Ranking nanobody mutants against a luciferase-like domain-containing protein

Target, Luciferase-like domain-containing protein: MTTRERARAKANTQQMAQYTELWIVGHPADVAALVHTASRSGLLAYVSPPASMGGDDPRIRRYLRLRAHRTR

Starting nanobody: EVQLVESGGGVVQPGGSLRLSCAASGFTISDYSMYWYRQAAGIERELIASISRRGSTKYVDSVKGRFTISRDNSENTMYLQMNSLRAEDTGLYYCAKPKLEIWIGPPPIEIIELVWGQGTLVTVSS

Structure prediction before any mutation:
Amino acid sequence: MTTRERARAKANTQQMAQYTELWIVGHPADVAALVHTASRSGLLAYVSPPASMGGDDPRIRRYLRLRAHRTR
Amino acid sequence: EVQLVESGGGVVQPGGSLRLSCAASGFTISDYSMYWYRQAAGIERELIASISRRGSTKYVDSVKGRFTISRDNSENTMYLQMNSLRAEDTGLYYCAKPKLEIWIGPPPIEIIELVWGQGTLVTVSS
């Protein structure tokens, strides 16, 4: 395993250990309520733009990263 | 308003067959993955079959090869064909539509909030 490969593997492992990942699919109001709750928790590190599910599904999908431990 | 109405349950002997129907109103059934669950007395509801928006089907091992999920988009209705019925298939059968779906990880956890019908009773007795 090369030095670059070891560094990449270590970085990926550390990144995953720092976050809980969520993929949320639902009607826009329901997803907005969950995102709002996540934001109020103080743990929300990232939230994706809303995306359609494709086809005729009226729901949207959002991706969130939450910090695994709150730092106050 | 979203509604799901199950029908087709009844009393049948072991080895018999039944076809359950799930009539949907307030939404287009082909827009969603759809699910069949069952509940034996004193036990939590158990997922037994699903059909995706694209028509891909999945079954739990205990019903695979005996049950077939399908849908008729022109009637906005989903079906569960149940063959070779066994006593352990006795229970209340529900169809369900996803409302909110959350995948969390790591470790992976799925949470699906569902809209339920009232259920139709299937009794398999000798």

All structures and binding effects here are computed predictions that only experiments could confirm.

Q: What does D to G at position 31, in the binder's CDR1 loop, do?

A: Predicted affinity is about unchanged, so the start remains the running best. Binder D31 sits near the similarly negative target D56, whereas glycine only grazes target D57, and binder I104 loses its packing against target L22. Removing the charge appears insufficient by itself.

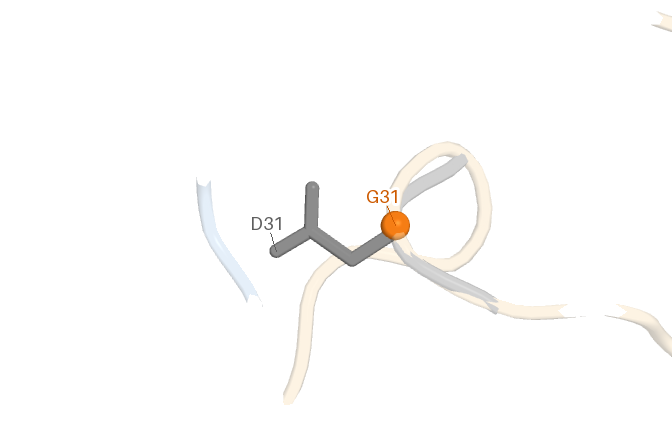
D to G at position 31, with no target residue near enough to draw; close-ups show old side chains gray, new ones orange and target residues blue. Here and below, any dashes link polar atoms that lie close in one sampled model; the discussion ignores those that don't recur across predictions.

Q: What about R to Y at position 53 in CDR2, with I to W at position 104 in CDR3?

A: This mutant ranks far worse. Binder R53 and I104 originally rest against target D57 and L22, respectively. With both made aromatic, the binder cannot be placed reliably, and neither mutation can be blamed alone.

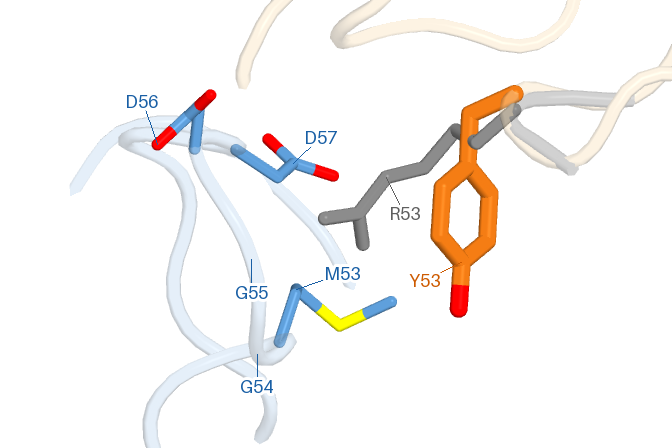
R to Y at position 53, overlaid on the earlier pose beside target M53 through D57.

Q: How does D to Y at position 31 fare?

A: Predicted affinity increases greatly, making this the running best. The tyrosine lies against target P58, and binder R53 gains a salt bridge to target D56, although binder I104 loses its packing with target L22. Since glycine makes little difference, the gain probably reflects what tyrosine adds, including a ring suited to proline's nonpolar face.

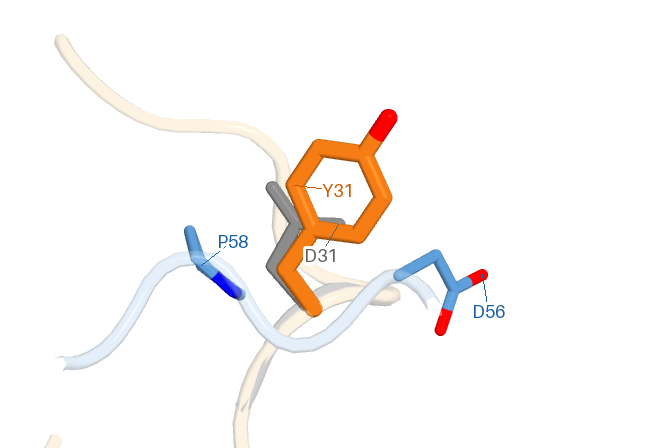
D to Y at position 31, with target D56 and P58.

Q: What follows from T to I at position 57 in CDR2, plus G to F at position 105 in CDR3?

A: The pair is predicted to strengthen binding, and both mutations are carried forward. Binder F105 keeps the backbone hydrogen bond to target E21 and adds aromatic packing against target W23. Binder position 57 has no stable target contact before or after, so F105 is the likelier contributor, though no mutant isolates it.

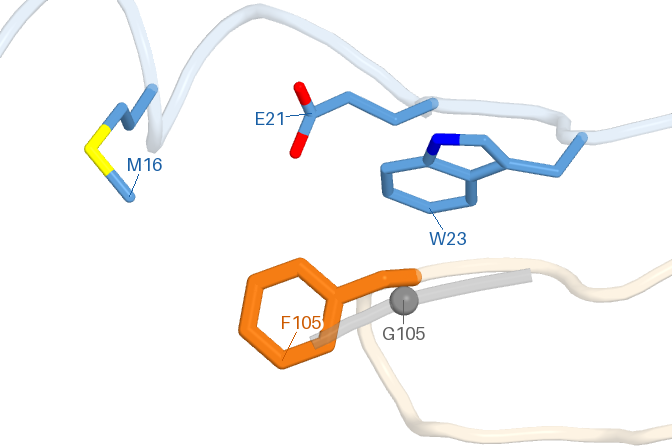
G to F at position 105, with target M16, E21 and W23.

Q: What happens with Y to D at position 31?

A: The reversal brings a large predicted loss. Tyrosine's contacts with target D56 and P58 vanish and the pose shifts. Binder Y32 also leaves target P58, and binder R53 loses its hold on target D56 and D57, suggesting that Y31 steadies this whole patch.

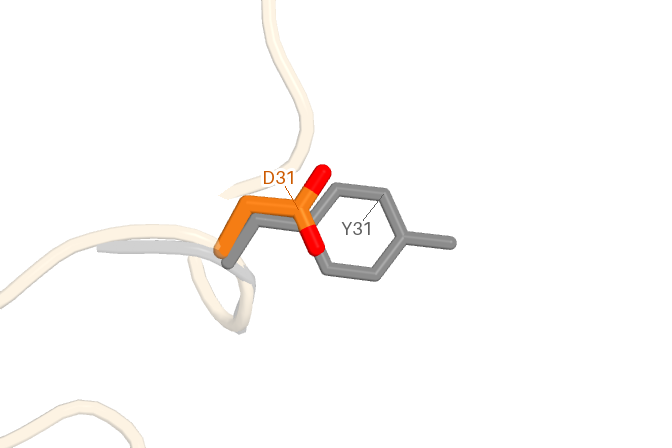
Y to D at position 31, with no target residue close enough to show.

Q: And W to R at position 103 with I to L at position 104, both in CDR3?

A: Predicted affinity decreases sharply. Arginine keeps the backbone hydrogen bond to target W23 but loses tryptophan's packing against it. Binder L104 settles against target L22, yet the pose moves and binder I102 parts from target L34. The lost aromatic contact may matter, but the mutations are not separated.

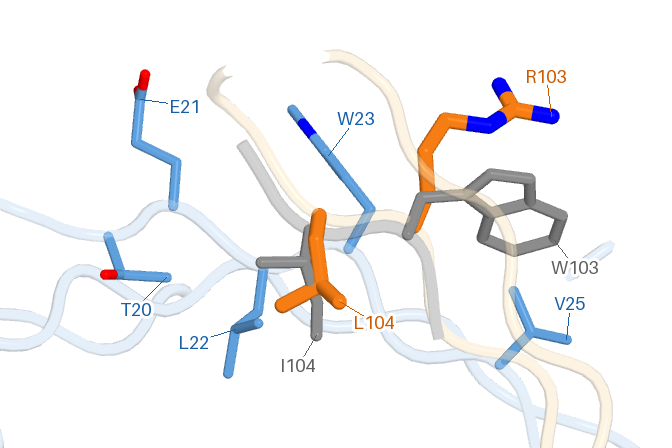
W to R at position 103 and I to L at position 104, with target T20 through W23 and V25.

Q: How does L to Y at position 100, in CDR3, compare?

A: It ranks far below the running best. Leucine nestles against D30, V31 and L34 on a target helix, while tyrosine retains only L34. The large, flat ring apparently fits this surface poorly.

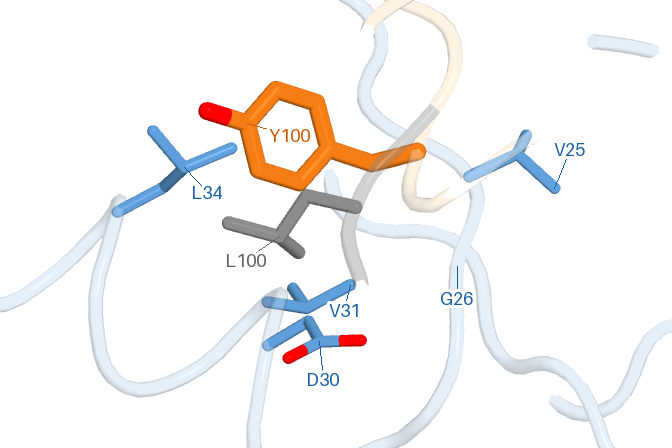
L to Y at position 100, near target D30, V31 and L34.

Q: What is the effect of W to E at position 103?

A: It is predicted to be highly damaging. Tryptophan meets target W23 through both backbone and side chain, whereas the glutamate mutant has no dependable pose. A smaller, charged group probably cannot replace that broad aromatic surface.

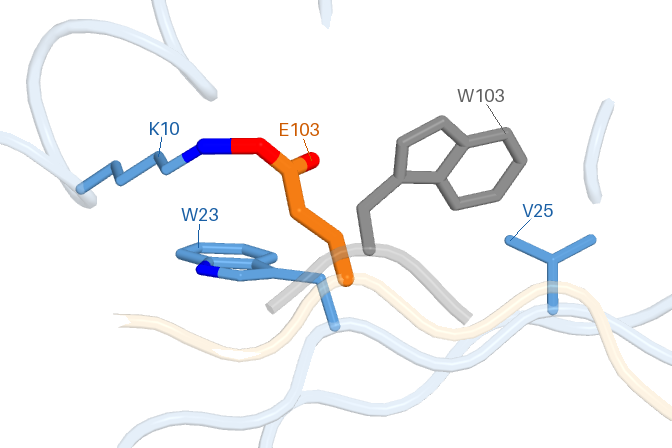
W to E at position 103, with target K10, W23 and V25.

Q: What comes of K to A at position 99, in CDR3?

A: Binding is predicted to weaken greatly. Lysine lies against target D30, where its positive charge may help, while alanine only brushes target V25, G26 and R59. Binder Y31 and Y32 also lose target P58, and the salt bridge from binder R53 to target D56 breaks.

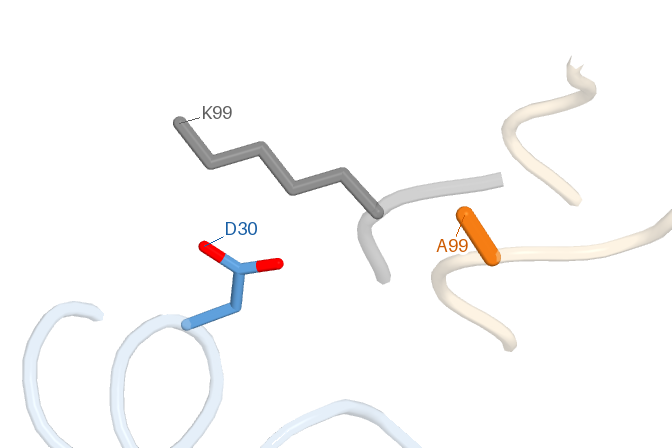
K to A at position 99, beside target D30.

Q: Where does I to K at position 104 rank?

A: It ranks far worse. Isoleucine only skims target T20, E21 and L22, yet the lysine mutant yields no trustworthy pose. Such light contacts do not explain so large an effect.

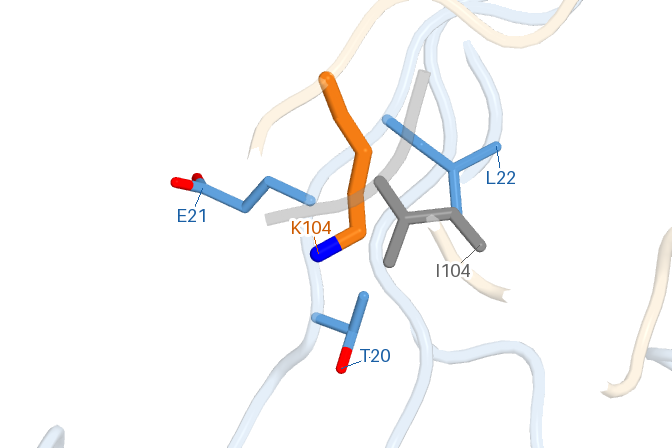
I to K at position 104, with target T20, E21 and L22.

Q: What if Y to S at position 31 accompanies K to A at position 99?

A: The predicted loss is large. The pair removes the ring that meets target D56 and P58 and the long chain that reaches target D30, leaving the pose uncertain. The alanine is already damaging alone, so serine's share is unknown.

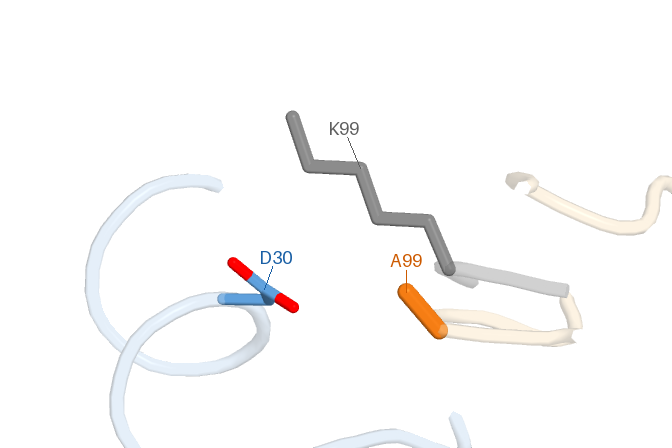
K to A at position 99 in the double mutant, beside target D30.

Q: What does Y to E at position 32, in CDR1, change?

A: Predicted affinity decreases. Glutamate forms a hydrogen bond to target H27 but gives up tyrosine's packing against target P58 and R59. Covering these loop residues seems worth more than the new polar contact.

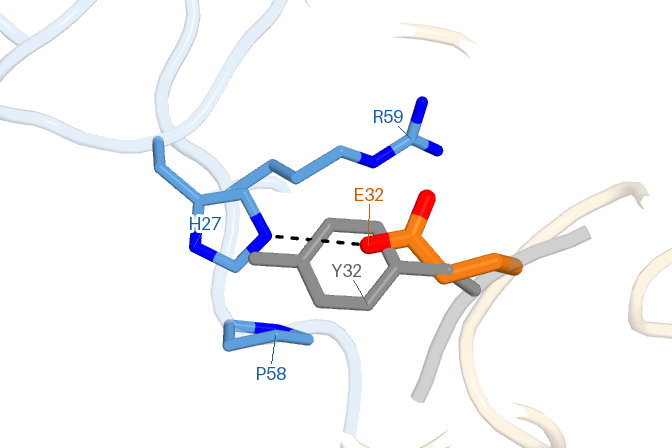
Y to E at position 32, with target H27, P58 and R59.

Q: How about Y to F at both positions 31 and 32?

A: The mutant ranks much worse. The tyrosines together cover target D56, P58 and R59, but with phenylalanines no convincing pose emerges. Only the hydroxyl groups are removed, so at least one probably matters, although the contacts do not show why.

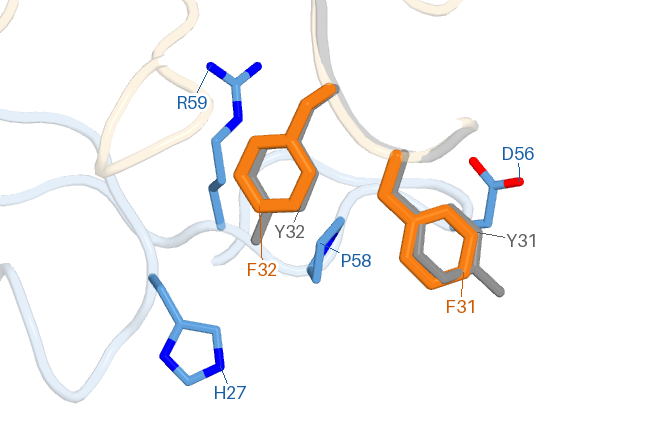
Y to F at positions 31 and 32, overlaid on the earlier pose with target H27, D56, P58 and R59.

Q: What happens with L to I at position 100?

A: Predicted affinity decreases steeply. Isoleucine keeps target D30 and L34 but misses V31, and new packing between binder I104 and target L22 does not compensate. These side chains differ only in branching, which suggests that the helix selects for shape.

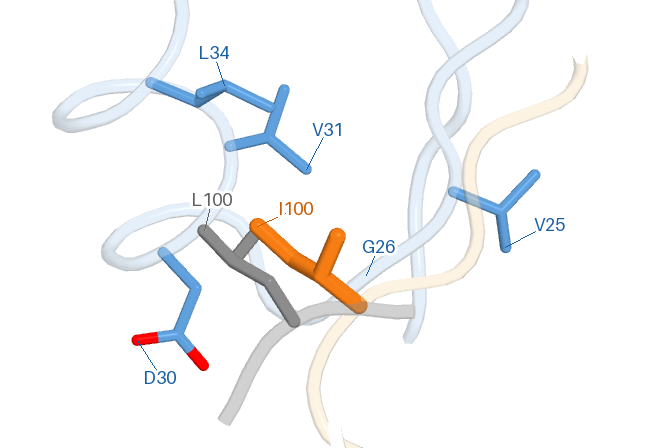
L to I at position 100, near target D30, V31 and L34.

Q: And L to D at position 100 with E to K at position 101, in CDR3?

A: Together they are predicted to be very damaging. In the running best, L100 meets the target helix, while E101 makes a backbone hydrogen bond to target V25 and a salt bridge to target R59. The mutant cannot be positioned with confidence. Either new charge could be repelled, aspartate by target D30 or lysine by target R59.

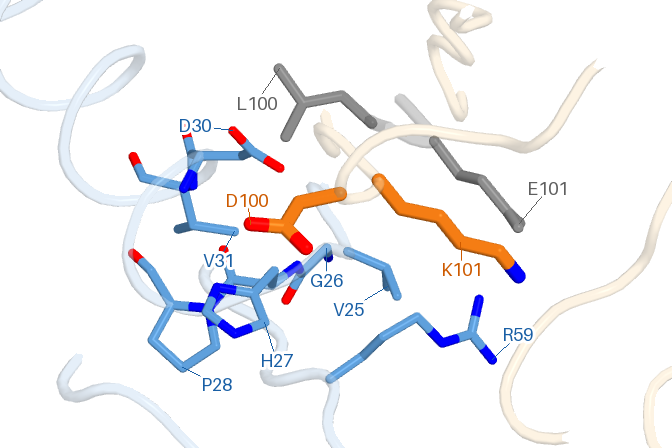
L to D at position 100 and E to K at position 101, overlaid on the earlier pose near target V25, D30, V31 and R59.

Q: How does Y to W at position 32 fare?

A: It is predicted to be advantageous and becomes the running best. Tryptophan keeps the contacts with target P58 and R59 and also reaches target H27. Its larger ring system seems to span both loops well enough to outweigh a lost salt bridge between binder R53 and target D57.

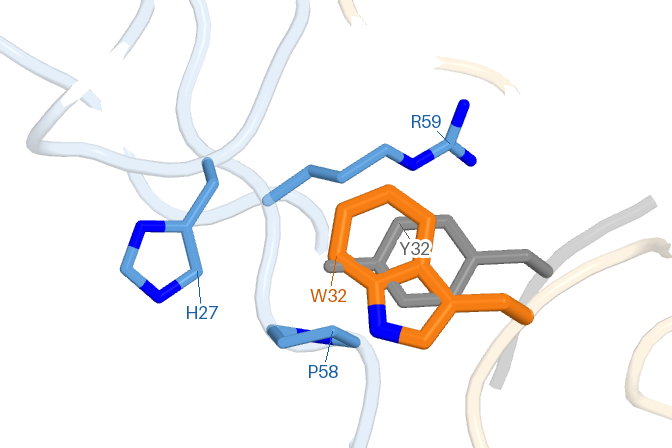
Y to W at position 32, with target H27, P58 and R59.

Q: What about Y to W at position 31, with I to V at position 102 in CDR3?

A: This pair brings a large predicted loss. Binder W31 trades target D56 for D57 and R59, keeps P58 and adds a backbone hydrogen bond to R59, but binder W32 loses target P58. Binder V102 keeps target L22 while exchanging L34 for I24. Adjacent tryptophans may compete for room, or valine may be too short to reach the helix.

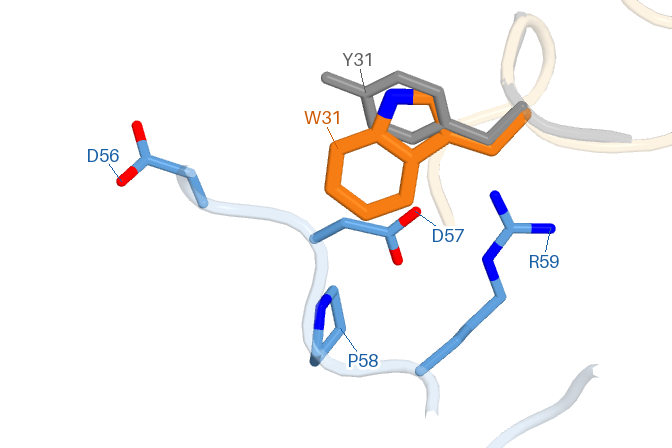
Y to W at position 31, with target D56 through R59.

Q: What does L to M at position 100 do?

A: It is predicted to weaken binding considerably. Methionine retains target D30 but loses V31 and L34. Binder Y31 also slips off target P58, and binder R53 loses its salt bridge to target D56 and its packing with D57. A flexible, unbranched chain may anchor the binder less well than leucine.

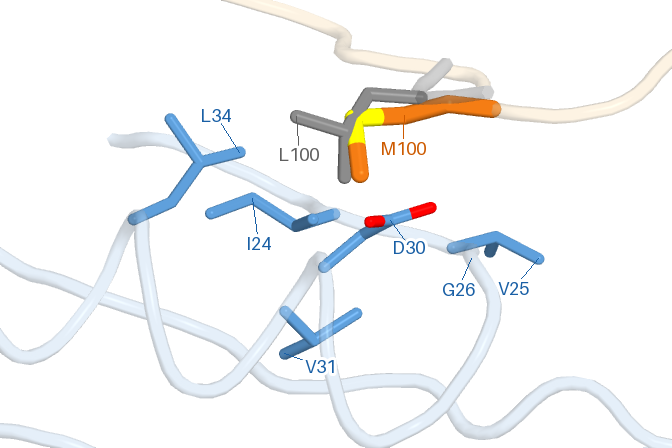
L to M at position 100, near target D30, V31 and L34.

Q: How does R to H at position 53 compare?

A: It ranks far worse. Arginine lies along target D56 and D57, forming a salt bridge with D56 and a hydrogen bond to its backbone. Histidine makes only glancing contact with D57, probably because it is shorter and mostly uncharged.

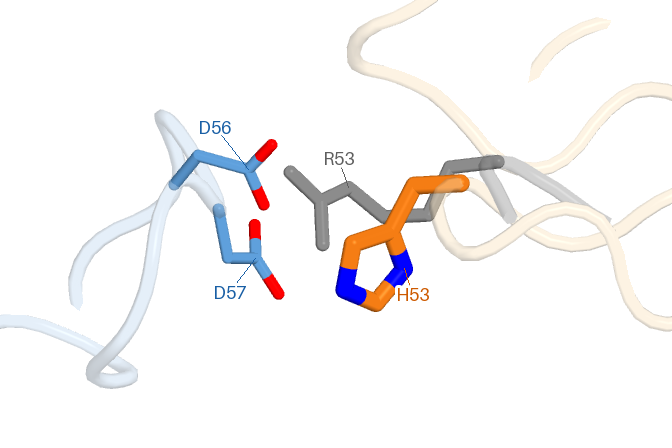
R to H at position 53, with target D56 and D57.

The best design overall ranks far better than the start. It carries D to Y at position 31, Y to W at position 32, T to I at position 57 and G to F at position 105.

Final sequence: EVQLVESGGGVVQPGGSLRLSCAASGFTISYWSMYWYRQAAGIERELIASISRRGSIKYVDSVKGRFTISRDNSENTMYLQMNSLRAEDTGLYYCAKPKLEIWIFPPPIEIIELVWGQGTLVTVSS

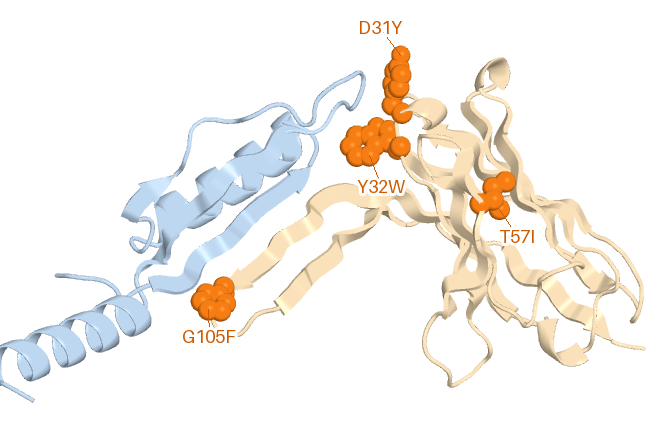
The final complex, with the target pale blue, the binder pale orange and side chains that differ from the start as orange spheres.

The predictions favor a CDR3 that pairs with the target's strand, with backbone hydrogen bonds from binder E101, W103 and F105 to target V25, W23 and E21, respectively. The preferred side chains are an acid at 101 opposite target R59, tryptophan at 103 and, less certainly, phenylalanine at 105. Against the target helix, they favor lysine at 99 and specifically leucine at 100, with the hydrophobic I102 spanning target L22 and L34. At the target's loops, they favor tyrosine at 31 and tryptophan at 32 around P58, and arginine at 53 beside the acidic D56 and D57.

The same predictions argue against acids at binder positions 31, 32 and 103, lysine at 104, trimming K99 to alanine or R53 to histidine, and even conservative replacements for L100.